A surface that mixes charged side chains with small hydrophobic patches poses a double problem: a binder has to cover the nonpolar carbon without depriving the neighboring polar groups of partners. The C-terminal helicase domain of human DDX41, a probable ATP-dependent RNA helicase, presented such a site, spread over helices, loops and a short stretch of strand.

The target sequence was: DVIQEVEYVKEEAKMVYLLECLQKTPPPVLIFAEKKADVDAIHEYLLLKGVEAVAIHGGKDQEERTKAIEAFREGKKDVLVATDVASKGLDFPAIQHVINYDMPEEIENYVHRIGRTGRSGNTGIATTFINKACDESVLMDLKALLLEAKQKVPPVLQVLH

The binder, a helical miniprotein of 90 residues, began as: EELDEGLEELLEEIEEEREEARKRGQMPERTFLKIWGHMKKDVRALFREMRAAGFSREQALARIRELSKSDRFLANVHLLRMELRAAAAQ

Modelled complex:
């Protein structure tokens, strides 16, 4: 069972609002971003703010990836920042919160991302940042999905036709 | 530099409210304290920037208190600081 929160967040405020979102739920937390550079920037920002975080994306070698995954699985690190591709095939038990720093380009990816929480009869939270840079077509898909799942639809999505 | 007593009292009030929310969300205390330490620095900077922009001490404190009631406090502090810095560059 997944509570799906969608928040309108200006691009320049996303990093700071991300930090605020991390205060809402206990670890472990999984953060998705589209770009490898954004994953690295988020990772560095969180480390500077005192958050125990690791990162994976296709630009990291296998040893770095394995260490990051193990640390996150073992609970030694609270937060994992990842691209969709880098997270494929990985299973992480008891994810409390999925944060989509970017809305993915396709709704199928959104569904796969949020499915990483809310397992085995537990309730999880998925928080997704959207803004004016997002493609209208995927936002229409998101609106339809939220309505079908009886989730809150933020005002910016309510006005889409 | 020198701290404003009224601002520090306000920050203590905000910290108490956020600590209560932290307990409900079960965020680790060490992480909360590190995040809050950085946030206090940002709020102090906002206060100084508001004063430089012409807000009275009371106006600045009232605005910060209003911002603190939002679940977007950190983001709104950041955005207001950007707005004030942009205005100062004019």
């Amino acid at each position: 069972d997944v509570i799906q929160e969608v928040e309108y967040v200006k691009e320049e405020a996303k990093m700071v609002y991300l930090l605020e979102c991390l205060q809402k739920t206990p670890p472990p937390v999984l953060i998705f971003a589209e770009k490898k550079a954004d994953v690295d920037a988020i990772h560095e920002y969180l480390l500077l703010k005192g958050v125990e975080a690791v990162a994976i994306h296709g630009g990291k070698d296998q040893e770095e990836r394995t260490k990051a995954i193990e640390a996150f699985r073992e609970g030694k690190k609270d937060v994992l920042v990842a691209t969709d591709v880098a997270s494929k095939g990985l299973d992480f038990p008891a994810i409390q919160h999925v944060i989509n720093y970017d809305m993915p380009e396709e709704i199928e990816n959104y569904v796969h991302r949020i499915g990483r929480t809310g397992r085995s009869g537990n309730t999880g939270i998925a928080t997704t940042f959207i803004n004016k840079a997002c493609d209208e077509s995927v936002l229409m898909d998101l609106k339809a999905l939220l309505l079908e799942a009886k989730q809150k639809v933020p005002p910016v999505l309510q006005v889409l036709h | 530099e020198e701290l404003d007593e009224g601002l520090e009292e306000l920050l203590e009030e905000i910290e108490e409210e956020r600590e209560e929310a932290r307990k409900r969300g079960q965020m680790p205390e060490r992480t909360f304290l590190k995040i809050w330490g950085h946030m206090k620095k940002d709020v102090r900077a906002l206060f100084r920037e508001m004063r430089a922009a012409g807000f009275s001490r009371e106006q600045a404190l009232a605005r910060i208190r209003e911002l603190s009631k939002s679940d977007r406090f950190l983001a709104n502090v950041h955005l207001l600081r950007m707005e004030l810095r942009a205005a100062a560059a004019q």

All complexes were modeled, so the structures and outcomes described here are predictions rather than measurements. Each mutant was compared with the parent sequence, the best design up to that point, and replaced it only by ranking higher.

Ala21Lys ranked level with the parent sequence. Neither side chain at this helix 1 position made a lasting contact with the target. Changes elsewhere, including a new salt bridge from binder Arg18 to target Glu20, brought no net benefit.

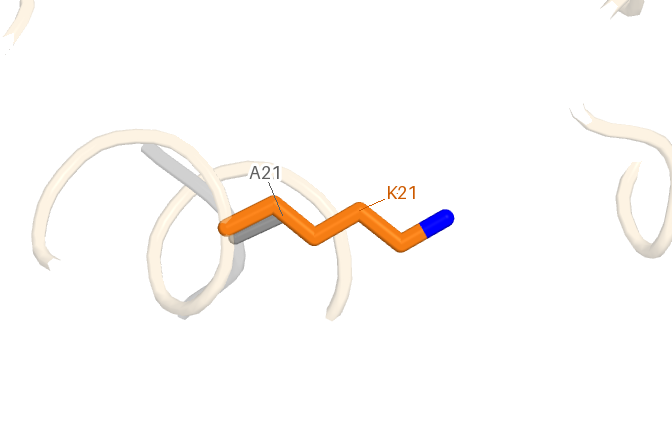
Ala21Lys is shown with the old side chain gray and the new one orange; target residues, blue in close-ups, are too distant to appear here. Each close-up shows one of several predicted models, with close polar atoms joined by dashes; the text follows the consensus of the predictions, so the two can differ.

His38Asn, in helix 2, ranked far lower. Histidine had hydrogen-bonded to the backbone of target Leu48 and rested against Lys49, whereas the mutant could not be placed reliably on the target. The shorter asparagine may have been unable to reach both partners.

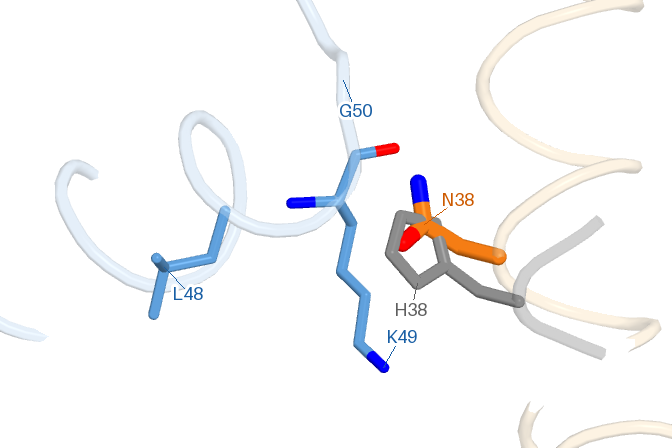
His38Asn is shown beside target Leu48, Lys49 and Gly50.

Gln26Trp+His78Phe+Ala88Arg ranked lower. In the binder's first loop, Gln26 had lain against target Pro26; tryptophan covered Thr25 through Pro27 and hydrogen-bonded to the Leu22 and Thr25 backbones. In helix 4, Phe78 lost histidine's hydrogen bond to the target Glu12 backbone but met Glu12 and Ala13 as well as Val16, while position 88 stayed out of contact. The broader contacts did not explain the decline, and no single mutation could be blamed.

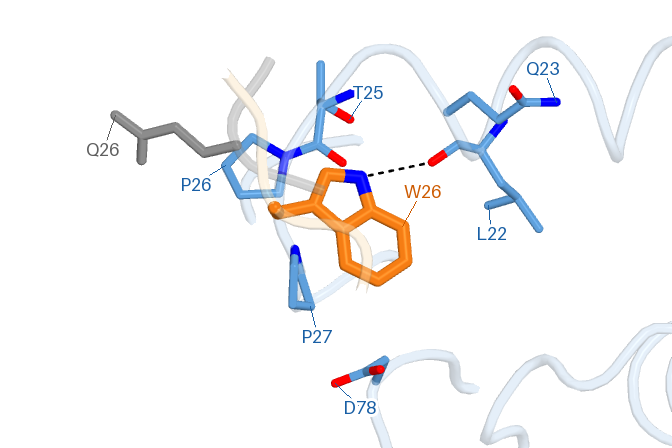
Gln26Trp is shown with target Leu22, Thr25, Pro26 and Pro27.

Arg72Met left the ranking essentially unchanged. From the loop before helix 4, arginine had formed a salt bridge with target Glu7, hydrogen-bonded to the Tyr8 backbone and leaned on Tyr17. Methionine kept only the Tyr17 contact, suggesting that the polar links added little or were offset by small gains elsewhere.

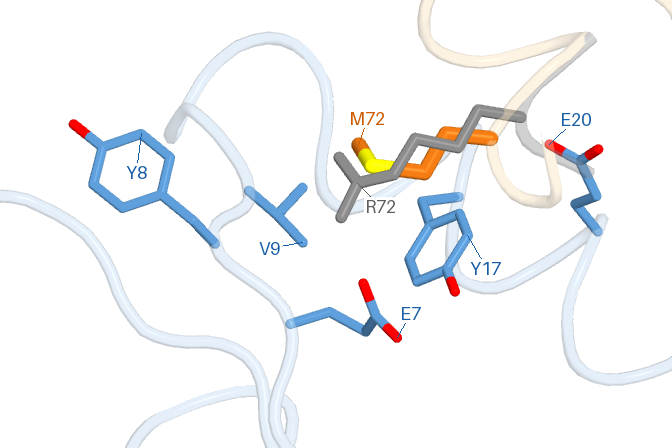
Arg72Met appears near target Glu7, Tyr8 and Tyr17.

With Gln26Asn, the binder ranked lower. Glutamine's contact with target Pro26 gave way to a complex too uncertain to interpret, so the cost of shortening the side chain by one methylene had no clear structural explanation.

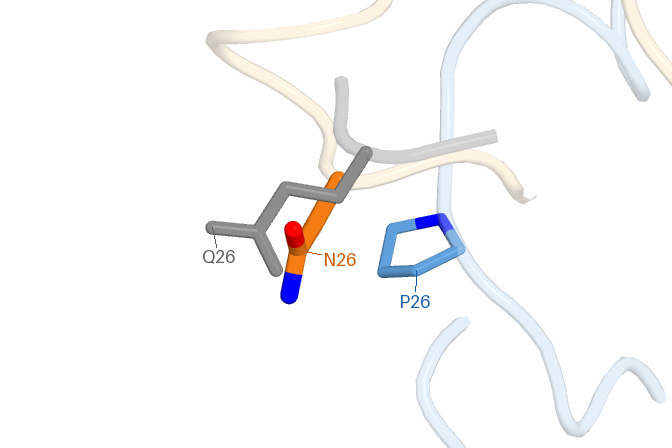
Gln26Asn is shown next to target Pro26.

The Thr31Tyr+His38Trp+Ala75Met mutant also ranked lower. Where Thr31 had only grazed the target, tyrosine met Leu22, Pro27 and Asp78 and hydrogen-bonded to the Leu22 backbone. Binder Trp38 bonded to the backbone of target Lys49 instead of Leu48 and reached Leu19, while binder Met75 added target Ala13 to alanine's contacts. Binder Ile35 lost touch with Leu19, so the added bulk may have disturbed the existing fit.

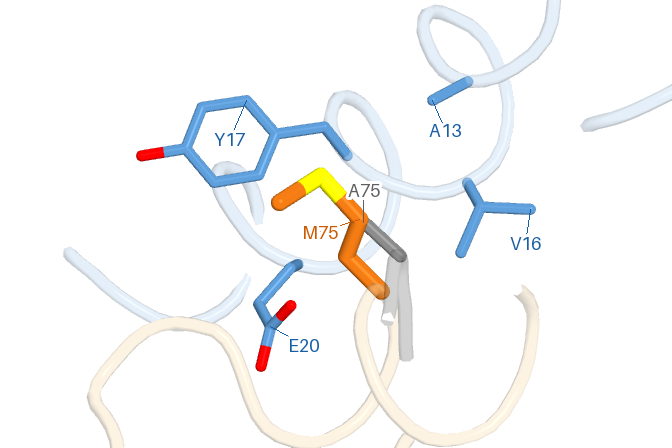
Ala75Met is shown among target Ala13, Val16, Tyr17 and Glu20.

Gly37Arg+Leu67Phe+Leu74Met ranked about the same as the parent sequence. Positions 37 and 67, in helices 2 and 3, had no stable target partner before or after. In helix 4, Met74 kept the backbone hydrogen bond to target Glu20 but lost leucine's packing against Val16, Leu19 and Glu20. Gains elsewhere, including a salt bridge from binder Asp71 to target Lys24, may have compensated.

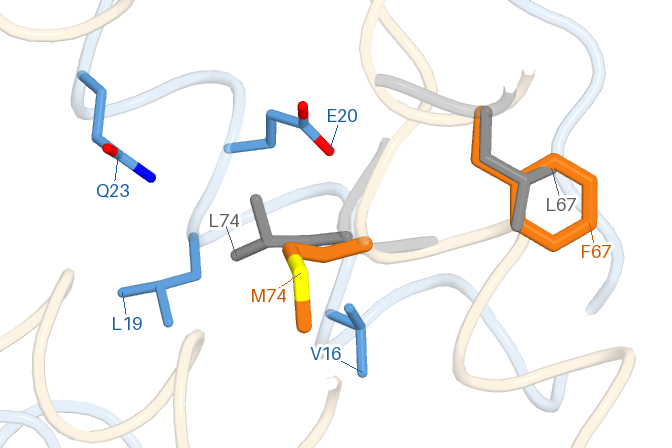
Leu74Met and Leu67Phe are shown with target Val16, Leu19, Glu20 and Gln23.

Gly25Ser made no appreciable difference to the rank. Glycine had merely skimmed the target, whereas serine hydrogen-bonded to its Gln23 backbone and touched Lys24. Other binder residues lost contacts with target Pro26, Leu19 and Glu20, perhaps canceling the gain in this loop.

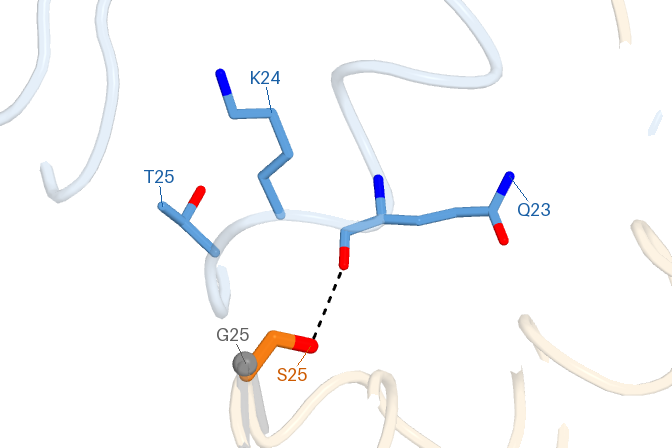
Gly25Ser appears beside target Gln23, Lys24 and Thr25.

Gly37Arg+Leu74Met+His78Phe ranked higher and became the parent sequence. Phe78 again traded a hydrogen bond for packing across target Glu12, Ala13 and Val16, a plausible seat for a nonpolar ring. Met74 retained leucine's contacts with target Leu19 and Glu20, though not Val16. Arg37 found no partner, and binder Arg18 gained the salt bridge to Glu20. Each mutation had already appeared in a mutant that failed to advance, so none could be credited alone.

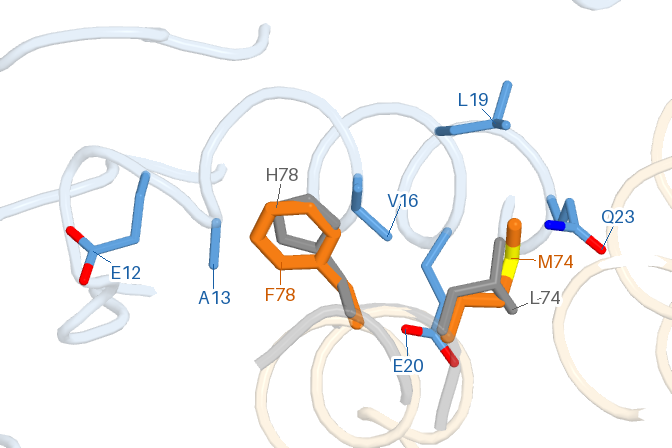
Leu74Met and His78Phe are shown with target Glu12, Ala13, Val16, Leu19 and Glu20.

Gln26Gly ranked far higher and was carried forward. Glutamine's packing against target Pro26 dwindled to a faint contact with the stretch from Gln23 to Pro26, while neighboring binder Met27 gained target Leu22. Glycine, with no side chain and unusual backbone freedom, probably let the loop settle more comfortably.

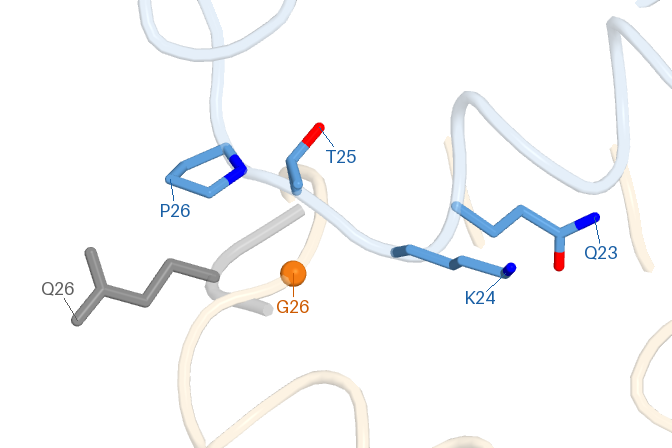
Gln26Gly is shown along target Gln23, Lys24, Thr25 and Pro26.

Ile35Lys ranked far lower. Isoleucine had projected from helix 2 onto target Leu19, Gln23 and Val51, and with lysine no dependable binding mode emerged. The likely cause was the cost of burying a charge against a largely hydrophobic patch.

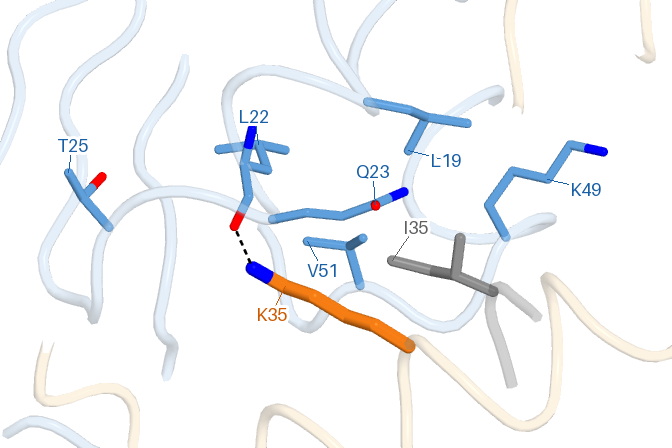
Ile35Lys appears with target Leu19, Leu22, Gln23 and Val51.

Met39Gln moved the binder higher in rank and was retained. Methionine had made no persistent contact from this helix 2 position, but glutamine hydrogen-bonded to target Gln23. Binder Phe32 also met Gln23 and the Asp71 backbone bonded to target Lys24, although Met74 lost target Leu19. An amide, able both to donate and to accept hydrogen bonds, apparently suited this polar spot.

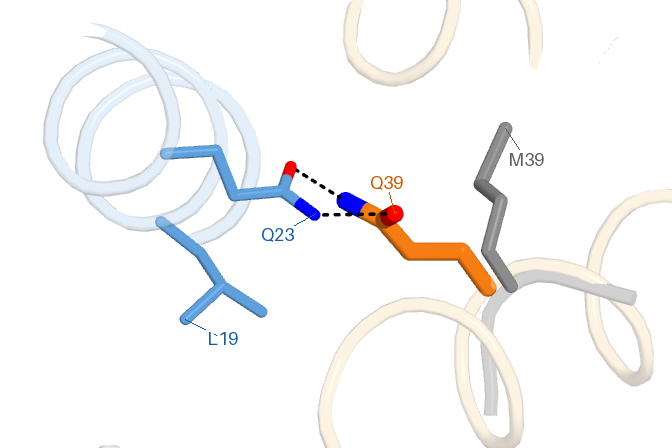
Met39Gln is shown near target Leu19 and Gln23.

Glu29Arg ranked lower than the new parent sequence. Neither residue engaged the target steadily, yet binder Met27, Thr31 and Phe32 lost their respective contacts with target Leu22, Val51 and Gln23. The effect was presumably indirect, perhaps because a negative charge better stabilized the start of helix 2.

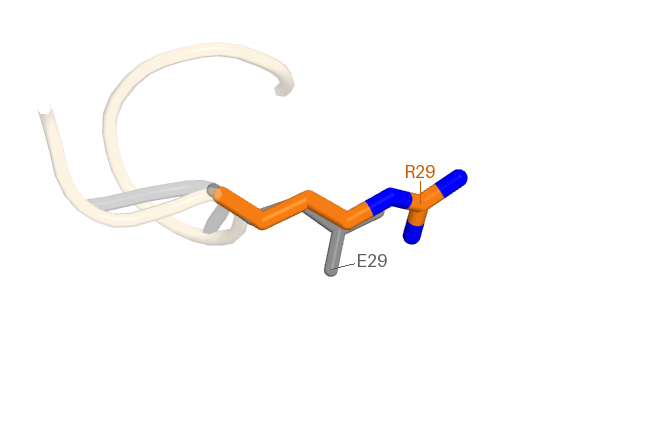
Glu29Arg is shown with no target residue close enough to draw.

The Gly26Glu mutant ranked far lower. Like glycine, glutamate only brushed the target, here at Pro26 and Pro27. However, the salt bridge from binder Arg18 disappeared, as did the packing of binder Met27 on target Leu22 and of binder Pro28 on target Pro27. This supported the inference that the loop fitted best without a side chain at position 26.

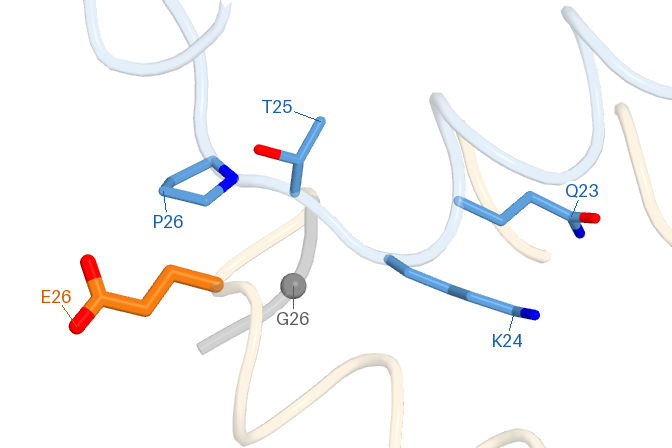
Gly26Glu appears alongside target Gln23, Lys24, Thr25 and Pro26.

Ile35Glu+Trp36Lys+Arg72Phe likewise ranked far lower, and its position on the target was uncertain. It replaced the isoleucine that covered target Leu19 and Val51, a tryptophan in marginal contact with target Gln23, and the arginine paired with target Glu7. A charge at position 35 was again a plausible cause, but the other mutations could have contributed.

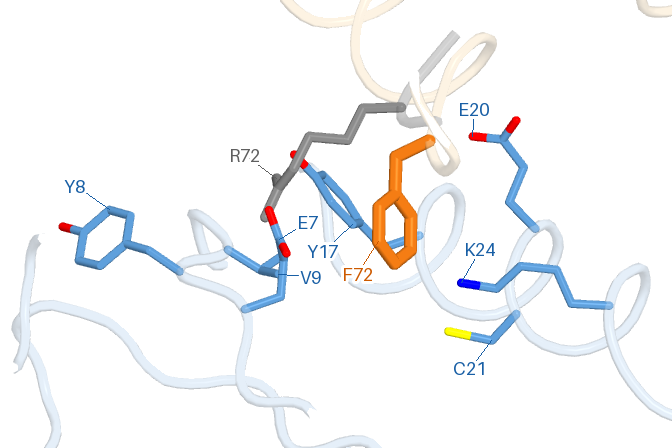
Arg72Phe is shown with target Glu7, Tyr8, Tyr17 and Glu20.

Pro28His ranked on a par with the parent sequence and was not kept. Either ring lay against target Pro27 from this loop position, and a new hydrogen bond between the backbones of binder Met27 and target Gln23 gave no evident advantage.

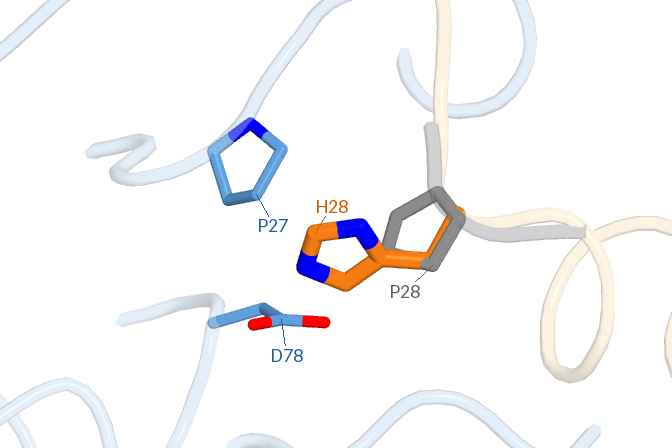
Pro28His is shown beside target Pro27 and Asp78.

The best design overall carried Gln26Gly+Gly37Arg+Met39Gln+Leu74Met+His78Phe. It ranked far higher than the starting design, and its interface was predicted with confidence.

Its sequence was: EELDEGLEELLEEIEEEREEARKRGGMPERTFLKIWRHQKKDVRALFREMRAAGFSREQALARIRELSKSDRFMANVFLLRMELRAAAAQ

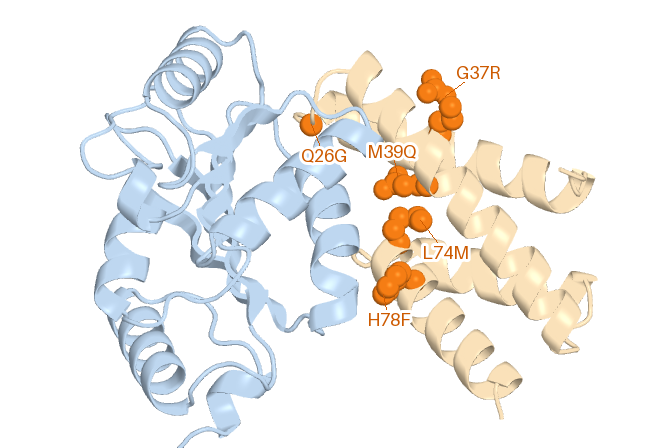
The final complex is shown with the target pale blue, the binder pale orange and the mutated side chains as orange spheres.

The predictions favored an interface carried by binder helices 2 and 4 and the loops leading into them. Helix 2 was best served by hydrophobic Ile35 against target Leu19 and Val51, His38 reaching the target Leu48 backbone, and the Gln39 amide paired with target Gln23. In helix 4, the backbone of residues 73 to 75 hydrogen-bonded to target Glu20, which also paired with binder Arg18. Aromatic Phe78 covered target Ala13 and Val16, though it was favored only in combination with Arg37 and Met74. The first loop preferred glycine at position 26, while positions 28 and 72 tolerated replacements that preserved their packing. The models argued against a charge at binder position 35, asparagine at 38, arginine at 29 and every side chain tried at 26, and bulkier residues that added contacts were no guarantee of stronger predicted binding.